# Mutating a minibinder against an Acidithiobacillus isochorismatase hydrolase

The starting design is an 80-residue minibinder that sets three helices against its target, an isochorismatase hydrolase from Acidithiobacillus.

Starting design: MTSLYRWYRRNFHYSPESRPLVRRIEREYERAYRRFRRAERYGLSDYDRARSDFYAAIRRARRAFRAVRAGDYAGARRLL

Target: MSQRNGLVVIDLQFGFSPDAGLVESIRDVARDYAVVVATRFCSLPDSLFRLRLGDGHDGGAIIDVGHSLIVDKPGYGLDQTAITALREFDVDEWGLVGSRTGACIMACAFSLWDAGIPFHVLHELCAVENGSLRDATEMILQRQFGQ

Computed backbone of the complex, before any changes:
Amino acid sequence: MSQRNGLVVIDLQFGFSPDAGLVESIRDVARDYAVVVATRFCSLPDSLFRLRLGDGHDGGAIIDVGHSLIVDKPGYGLDQTAITALREFDVDEWGLVGSRTGACIMACAFSLWDAGIPFHVLHELCAVENGSLRDATEMILQRQFGQ
Amino acid sequence: MTSLYRWYRRNFHYSPESRPLVRRIEREYERAYRRFRRAERYGLSDYDRARSDFYAAIRRARRAFRAVRAGDYAGARRLL
């Protein structure tokens, strides 16, 4: 293999009730990646998530997708702790999957970009609120990152 | 324009013998994807079935790509 790919599975948690077909597809595809890391969303008590949006603060347990590490994610994007954890792996490029295309996926893509970490988004393996939002996200990522 | 199909194609060894199979994998995958995206975009009544069929198409495409990578062209054809 000339390139070693890792997969970041964003916020695939039982409490968020993701589509079973999506979960199984992510599990299958993850077997073709060298490293799999899962993020666990749990907003902080004083966050705007809790103050403005209500009970979206914890998705609970991570769904097993063959991951070797879980990193906490209290916000939309990847914080410095998560970025540092990803840099510890011998990985040339990270794929992004999970939920949701126009929210955490987009924010995590910008986090990786700003950290100088090569990545690609597997849009087919990202949950979306609606088709228009998926179209918009794909356009933004294409324009900003050439993907 | 599907990012997952592109990833699989990029990560495989290409050979002239596999070209017709790779094209067939692409056609089957793209057909399912277009139906899914249309149903998703317009909120069509067949959305749940189209989504289920697309996830099944992902599994078939993945298995077919792995068979092609292994040189098992007959196995790849049987999956499609």
């Amino acid at each position: 293999m000339s390139q070693r790919n890792g997969l970041v599975v964003i916020d695939l948690q039982f409490g968020f009730s993701p589509d079973a077909g999506l979960v199984e597809s992510i599990r299958d595809v993850a077997r073709d990646y060298a490293v799999v890391v899962a993020t666990r969303f749990c907003s902080l008590p004083d966050s705007l998530f809790r103050l403005r949006l209500g009970d979206g603060h914890d998705g609970g347990a991570i769904i097993d997708v063959g991951h070797s590490l879980i990193v906490d994610k209290p916000g939309y994007g990847l914080d410095q702790t998560a970025i540092t954890a990803l840099r510890e792996f011998d990985v040339d490029e990270w794929g992004l999957v999970g939920s949701r295309t126009g929210a955490c996926i987009m924010a995590c893509a910008f986090s990786l970009w700003d950290a100088g970490i090569p990545f690609h988004v597997l849009h087919e393996l990202c949950a979306v609120e609606n088709g228009s939002l998926r179209d918009a996200t794909e356009m933004i990522l294409q324009r900003q990152f050439g993907q | 324009m599907t990012s997952l199909y592109r990833w699989y194609r990029r990560n495989f060894h290409y050979s002239p013998e596999s070209r017709p199979l790779v094209r067939r994998i692409e056609r089957e995958y793209e057909r399912a994807y277009r139906r899914f995206r249309r149903a998703e975009r317009y909120g069509l009544s067949d959305y749940d079935r189209a989504r289920s069929d697309f996830y099944a198409a992902i599994r078939r495409a993945r298995r077919a790509f792995r068979a092609v990578r292994a040189g098992d062209y007959a196995g790849a054809r049987r999956l499609l």

Binder helix 1 lies across target Asp32, His120 and Glu124. Helix 2 pairs charges with target Arg134 and Asp135, and helix 3 follows the target from Asp19 to Asp32. Nothing here is measured in a lab: every structure and outcome is a computed prediction.

Each mutant is compared with the parent sequence, the best design so far. Residues belong to the binder unless marked as the target's.

## Tyr8Gly/Arg41Ala

Would Tyr8Gly/Arg41Ala help or hurt the interaction?

Result: It is predicted to hurt badly. Tyr8 in helix 1 gives up packing and a hydrogen bond with target Asp32, while Arg41 in helix 2 loses its salt bridge to target Asp135. Glycine may also loosen the helix, but neither mutation is tested alone.

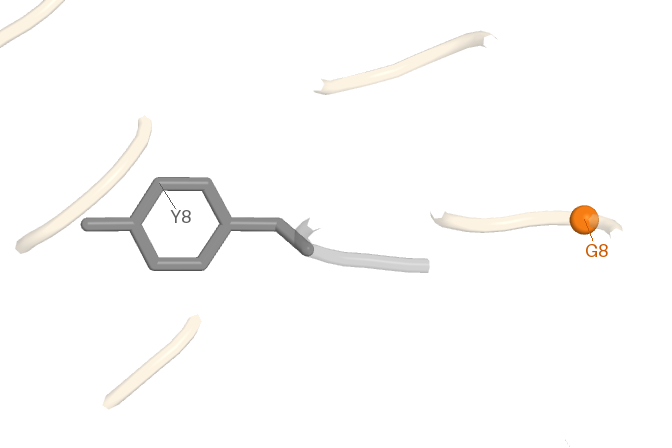
Tyr8Gly with the old binder laid onto the new pose, old side chain gray and new orange; target residues, blue in close-ups, are too distant to appear. In every panel, a dashed line is a polar contact in that particular model; some don't hold up in repeat predictions, and the text doesn't count them.

## Ser15Pro/Arg69Lys

Is Ser15Pro/Arg69Lys a gain or a loss for binding?

Result: A predicted gain, and this mutant becomes the parent sequence. Neither loop position 15 nor position 69 in helix 3 holds a lasting target contact, before or after. The effect may be indirect, since Tyr55 gains contacts with target Asp19 and Ser25, and Ile58 settles against that same serine.

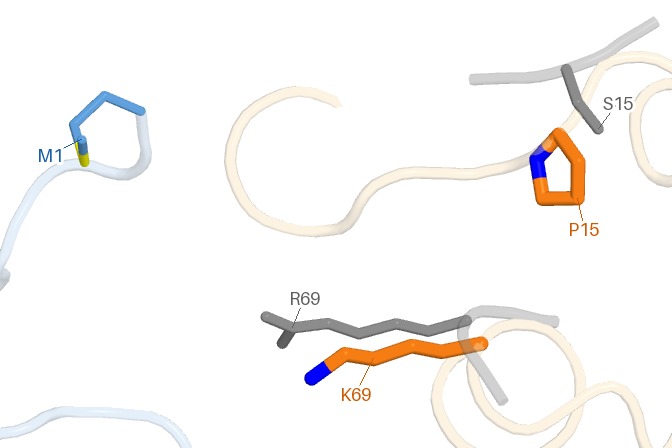
Ser15Pro/Arg69Lys with target Met1.

## Trp7Pro

Will the target be bound less tightly after Trp7Pro?

Result: Yes, far less tightly, by prediction. Trp7 in helix 1 rests against target Asn5, Asp32, Tyr33 and His120, hydrogen bonding to all but the aspartate. Proline keeps none of this and probably distorts the helix, as Thr2 and Ser3 also lose contacts.

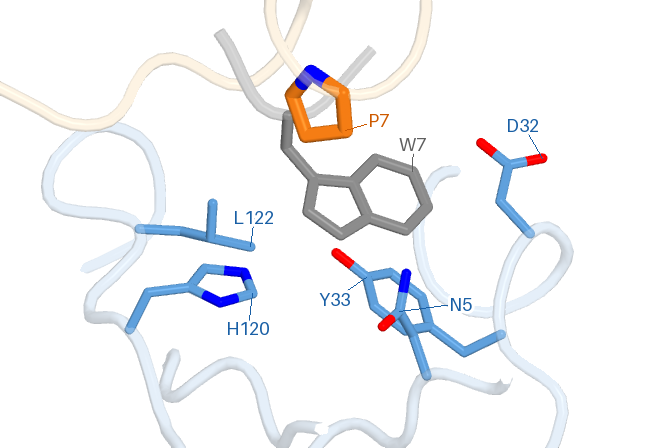
Trp7Pro with target Asn5, Asp32, Tyr33, His120 and Leu122.

## Ser3Arg/Tyr8Lys

Does Ser3Arg/Tyr8Lys improve, impair or maintain binding?

Result: It is expected to impair binding. In helix 1, position 3 trades side-chain hydrogen bonds with target Val121, His123 and Glu124 for contact with target Gln147. Lys8 replaces tyrosine's packing and hydrogen bond at target Asp32 with a salt bridge. Neighboring Trp7 also loses contacts, and either mutation could be responsible.

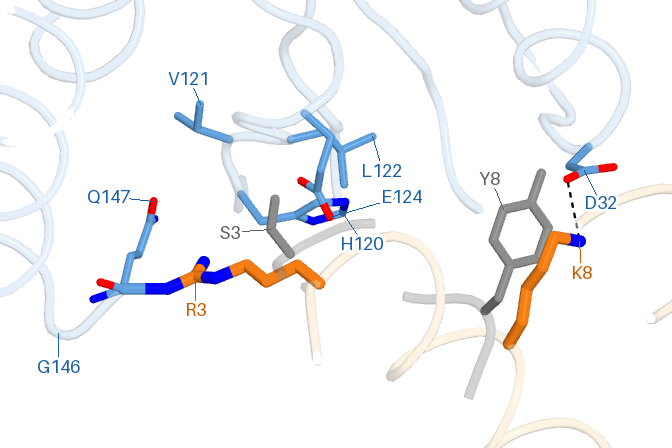
Ser3Arg/Tyr8Lys with target residues including Asp32, Val121, Glu124 and Gln147.

## Arg59Met

Does binding rise after Arg59Met?

Result: No, predicted binding stays flat, and Arg59 is kept. Methionine drops this helix 3 position's hydrogen bonds to target Gly21 and Ser25 but still lies along target Glu24, Ser25 and Asp28. A long, flexible side chain may be enough here.

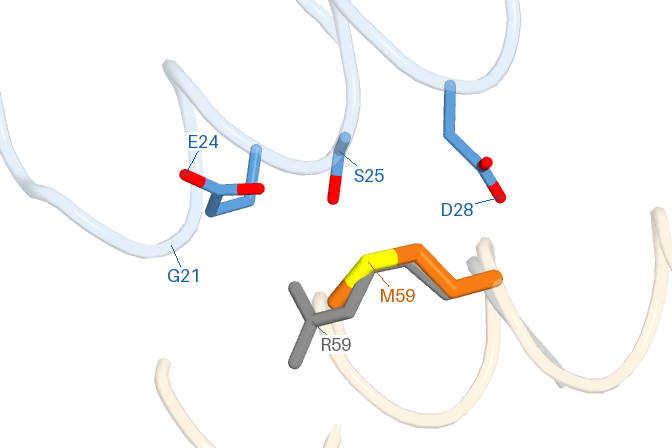
Arg59Met with target Gly21, Glu24, Ser25 and Asp28.

## Arg66Val

Would Arg66Val outcompete the parent sequence for the target?

Result: Yes, it is predicted to, and the mutation is carried forward. Arg66 in helix 3 forms a salt bridge with target Asp32, which valine only grazes. Meanwhile Arg59 gains a bridge to target Glu24. Releasing one charge pair may let the helix sit more favorably.

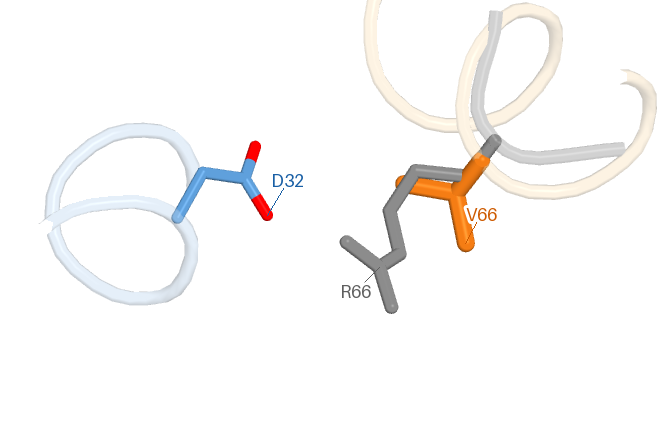
Arg66Val with target Asp32.

## Arg41Val

Would Arg41Val help or hurt the interaction?

Result: Neither, really, in the prediction, so Arg41 stays. Valine gives up the salt bridge from helix 2 to target Asp135 and scarcely reaches that residue. The bridge appears dispensable, which casts suspicion on Tyr8Gly in the earlier double mutant.

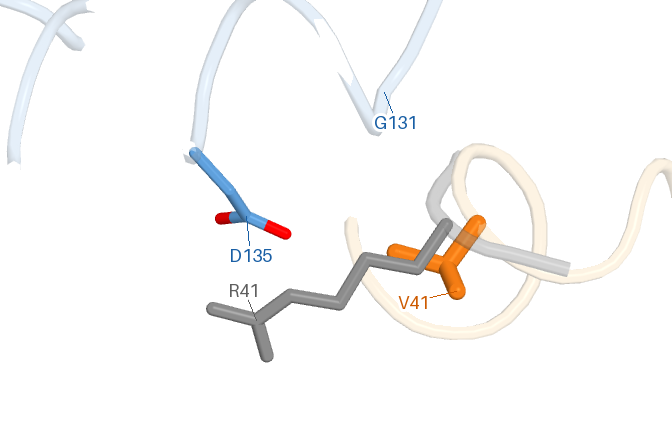
Arg41Val with target Gly131 and Asp135.

## Arg51Met

Is Arg51Met a gain or a loss for binding?

Result: Seemingly a wash, as computed, and the parent sequence stands. Arg51 in helix 3 both leans on target Asp19 and pairs with its charge. Methionine keeps only the packing, suggesting that the charge adds little.

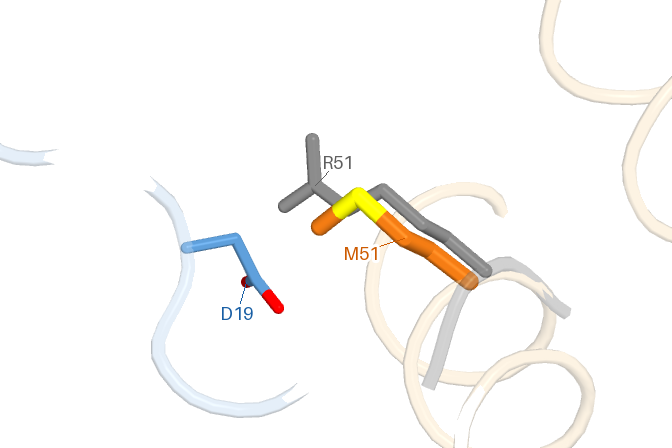
Arg51Met with target Asp19.

## Arg51Trp

Will the target be bound less tightly after Arg51Trp?

Result: Yes, modelled binding is much weaker. Tryptophan replaces the packing and salt bridge at target Asp19 with a hydrogen bond, and Arg59 loses its polar links to target Gly21, Glu24 and Ser25. Since uncharged methionine is tolerated, the likely problem is a bulky ring shifting helix 3.

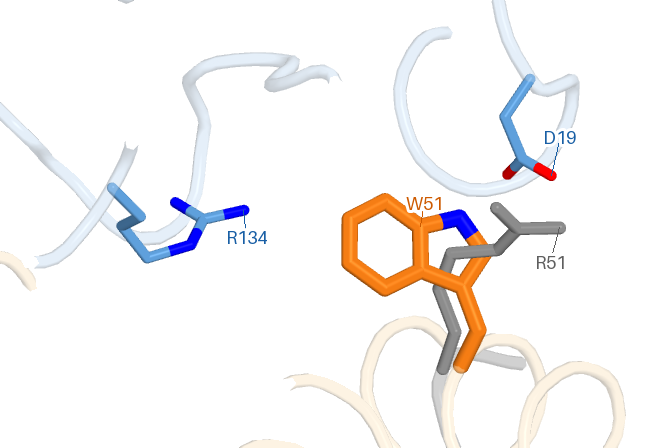
Arg51Trp with target Asp19 and Arg134.

## Ser3Glu/Tyr33Phe

Does Ser3Glu/Tyr33Phe improve, impair or maintain binding?

Result: It is expected to maintain binding, and is not adopted. Glu3 loses serine's side-chain hydrogen bonds but keeps the backbone bond to target Glu124 and rests on target Leu122. In helix 2, Phe33 meets target Glu124 as tyrosine does. Serine's bonds look replaceable, at least in this pairing.

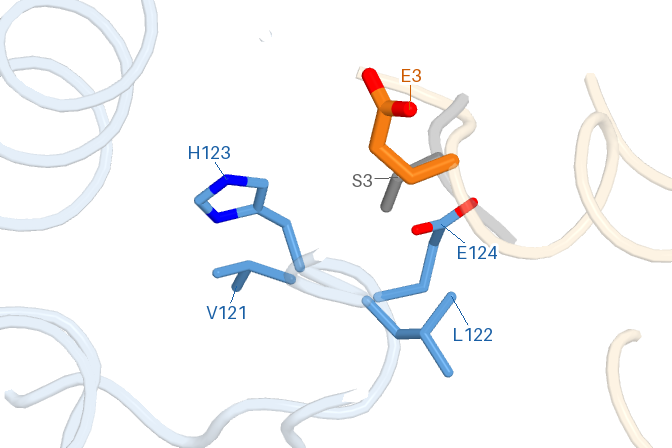
Ser3Glu with target Val121, Leu122, His123 and Glu124.

## Val66Lys

Does binding rise after Val66Lys?

Result: No, predicted binding falls. Where valine only brushes target Asp32, lysine restores a salt bridge, and Arg59 loses its own to target Glu24. Lysine and arginine both trail valine here, perhaps because Arg62 already pairs with that aspartate and another positive charge crowds it.

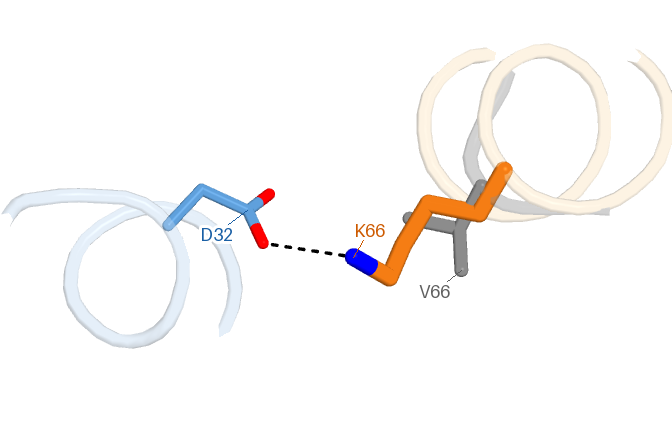
Val66Lys with target Asp32.

## Arg59Leu

Would Arg59Leu outcompete the parent sequence?

Result: No, it is predicted to lose by a wide margin. Leucine still touches target Glu24 and Asp28, but arginine's salt bridge, hydrogen bonds and packing against target Ser25 disappear. Methionine, tolerated in an earlier parent sequence, keeps that packing, so leucine's shorter, branched shape may be at fault.

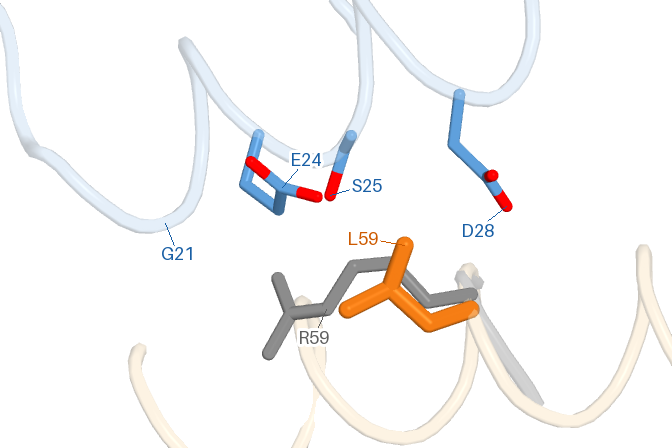
Arg59Leu with target Gly21, Glu24, Ser25 and Asp28.

## Trp7Leu

Would Trp7Leu help or hurt the interaction?

Result: It is predicted to hurt. Of tryptophan's contacts with target Asn5, Asp32, Tyr33 and His120, only packing against the tyrosine survives. Leucine suits a helix but apparently cannot replace a broad ring that also donates a hydrogen bond.

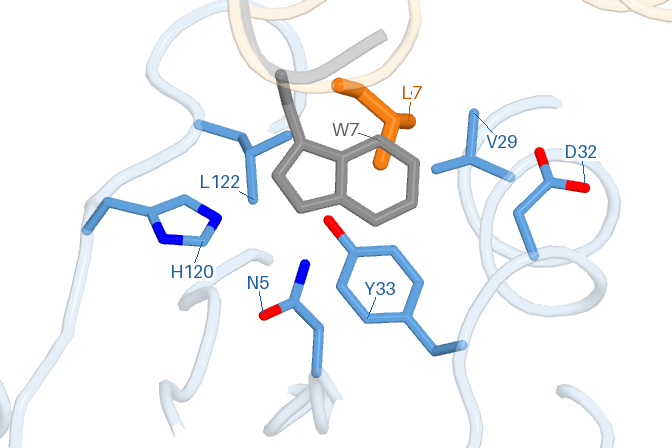
Trp7Leu with target Asn5, Val29, Asp32, Tyr33, His120 and Leu122.

## Phe12Pro

Is Phe12Pro a gain or a loss for binding?

Result: A computed loss. Phe12, in the loop after helix 1, lies against target Asp32. Proline loses that contact, and Trp7 loses its hydrogen bond to target Asn5. Both the missing ring and a constrained backbone may contribute.

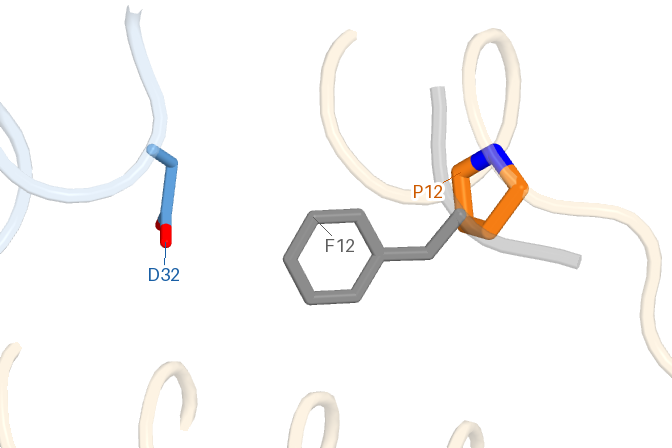
Phe12Pro with target Asp32.

## Tyr55Asn

Will the target be bound less tightly after Tyr55Asn?

Result: Yes, less tightly, as modelled. Tyr55 in helix 3 covers target Asp19, Gly21 and Leu22. Asparagine hydrogen bonds to the aspartate but packs only against the glycine, and the backbone bond to target Ser25 goes. Arg59 loses polar contacts too. The ring's breadth seems worth more than the new bond.

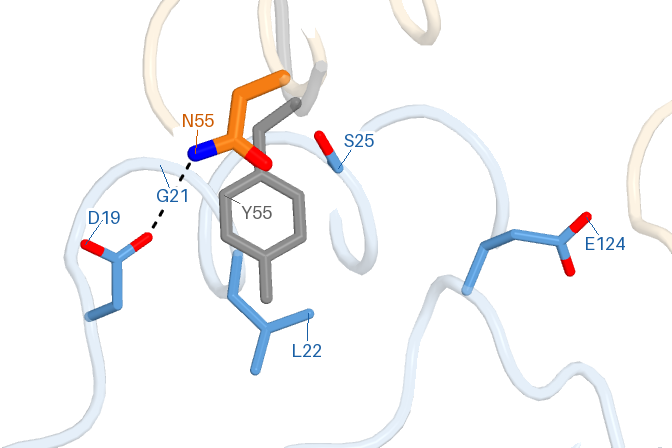
Tyr55Asn with target Asp19, Gly21, Leu22, Ser25 and Glu124.

## Asn11His

Does Asn11His improve, impair or maintain binding?

Result: It is expected to maintain binding, so Asn11 remains. In helix 1, histidine turns a glancing contact with target Asn5 into a hydrogen bond. That bond may only repay the cost of displacing water.

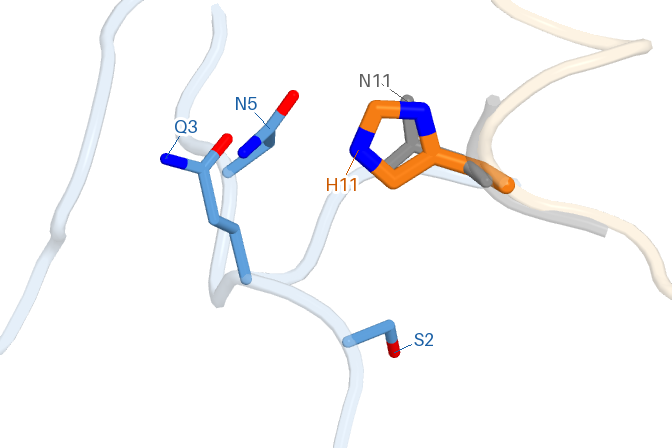
Asn11His with target Ser2, Gln3 and Asn5.

## Tyr5Leu

Does binding rise after Tyr5Leu?

Result: Yes, predicted binding rises, and the mutation is kept. Tyr5 in helix 1 has no lasting target contact, and leucine merely skims target Glu124. Asn11 gains a hydrogen bond to target Asn5 and Arg62 meets target Arg31, while Leu4 and Arg59 give up some contact. These mixed changes do not clearly explain the gain.

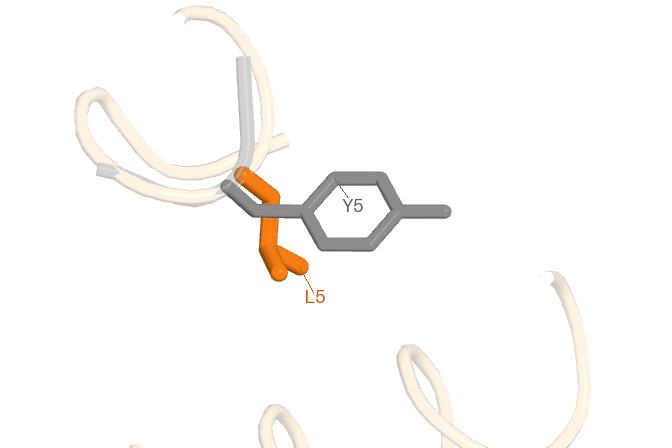
Tyr5Leu, with no target residue near enough to draw.

## The resulting design

The best design carries Tyr5Leu/Ser15Pro/Arg66Val/Arg69Lys. It is predicted to bind far better than the start, with a confidently modelled interface.

Final design: MTSLLRWYRRNFHYPPESRPLVRRIEREYERAYRRFRRAERYGLSDYDRARSDFYAAIRRARRAFVAVKAGDYAGARRLL

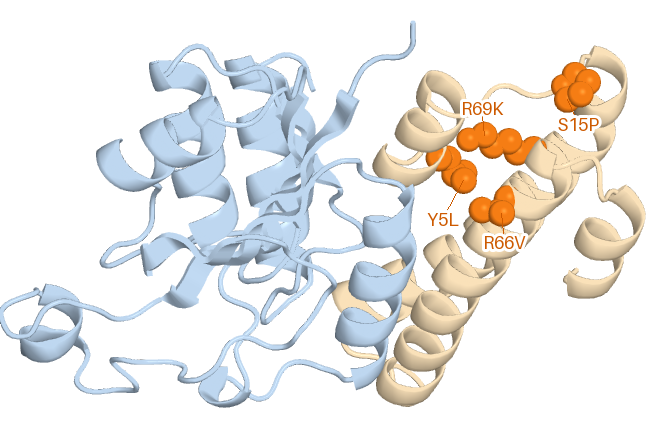
The whole complex, target pale blue and binder pale orange, with side chains that differ from the start as orange spheres.

## What this target wants from a binder

The predictions favor aromatic packing around target Asp32: tryptophan at position 7, phenylalanine at 12 and probably tyrosine at 8. On helix 3 they favor a broad ring at 55 and long, flexible side chains, arginine or methionine, at 51 and 59. Gains come from positions with little direct contact in the final design: leucine at 5, valine at 66, and Pro15 with Lys69 as a pair.

Although this target surface is acidic, extra salt bridges are not reliably rewarded, and those from positions 41 and 51 each appear optional. The predictions argue against positive charge at 66, proline at 7 or 12, smaller side chains at 7 or 55, tryptophan at 51 and leucine at 59.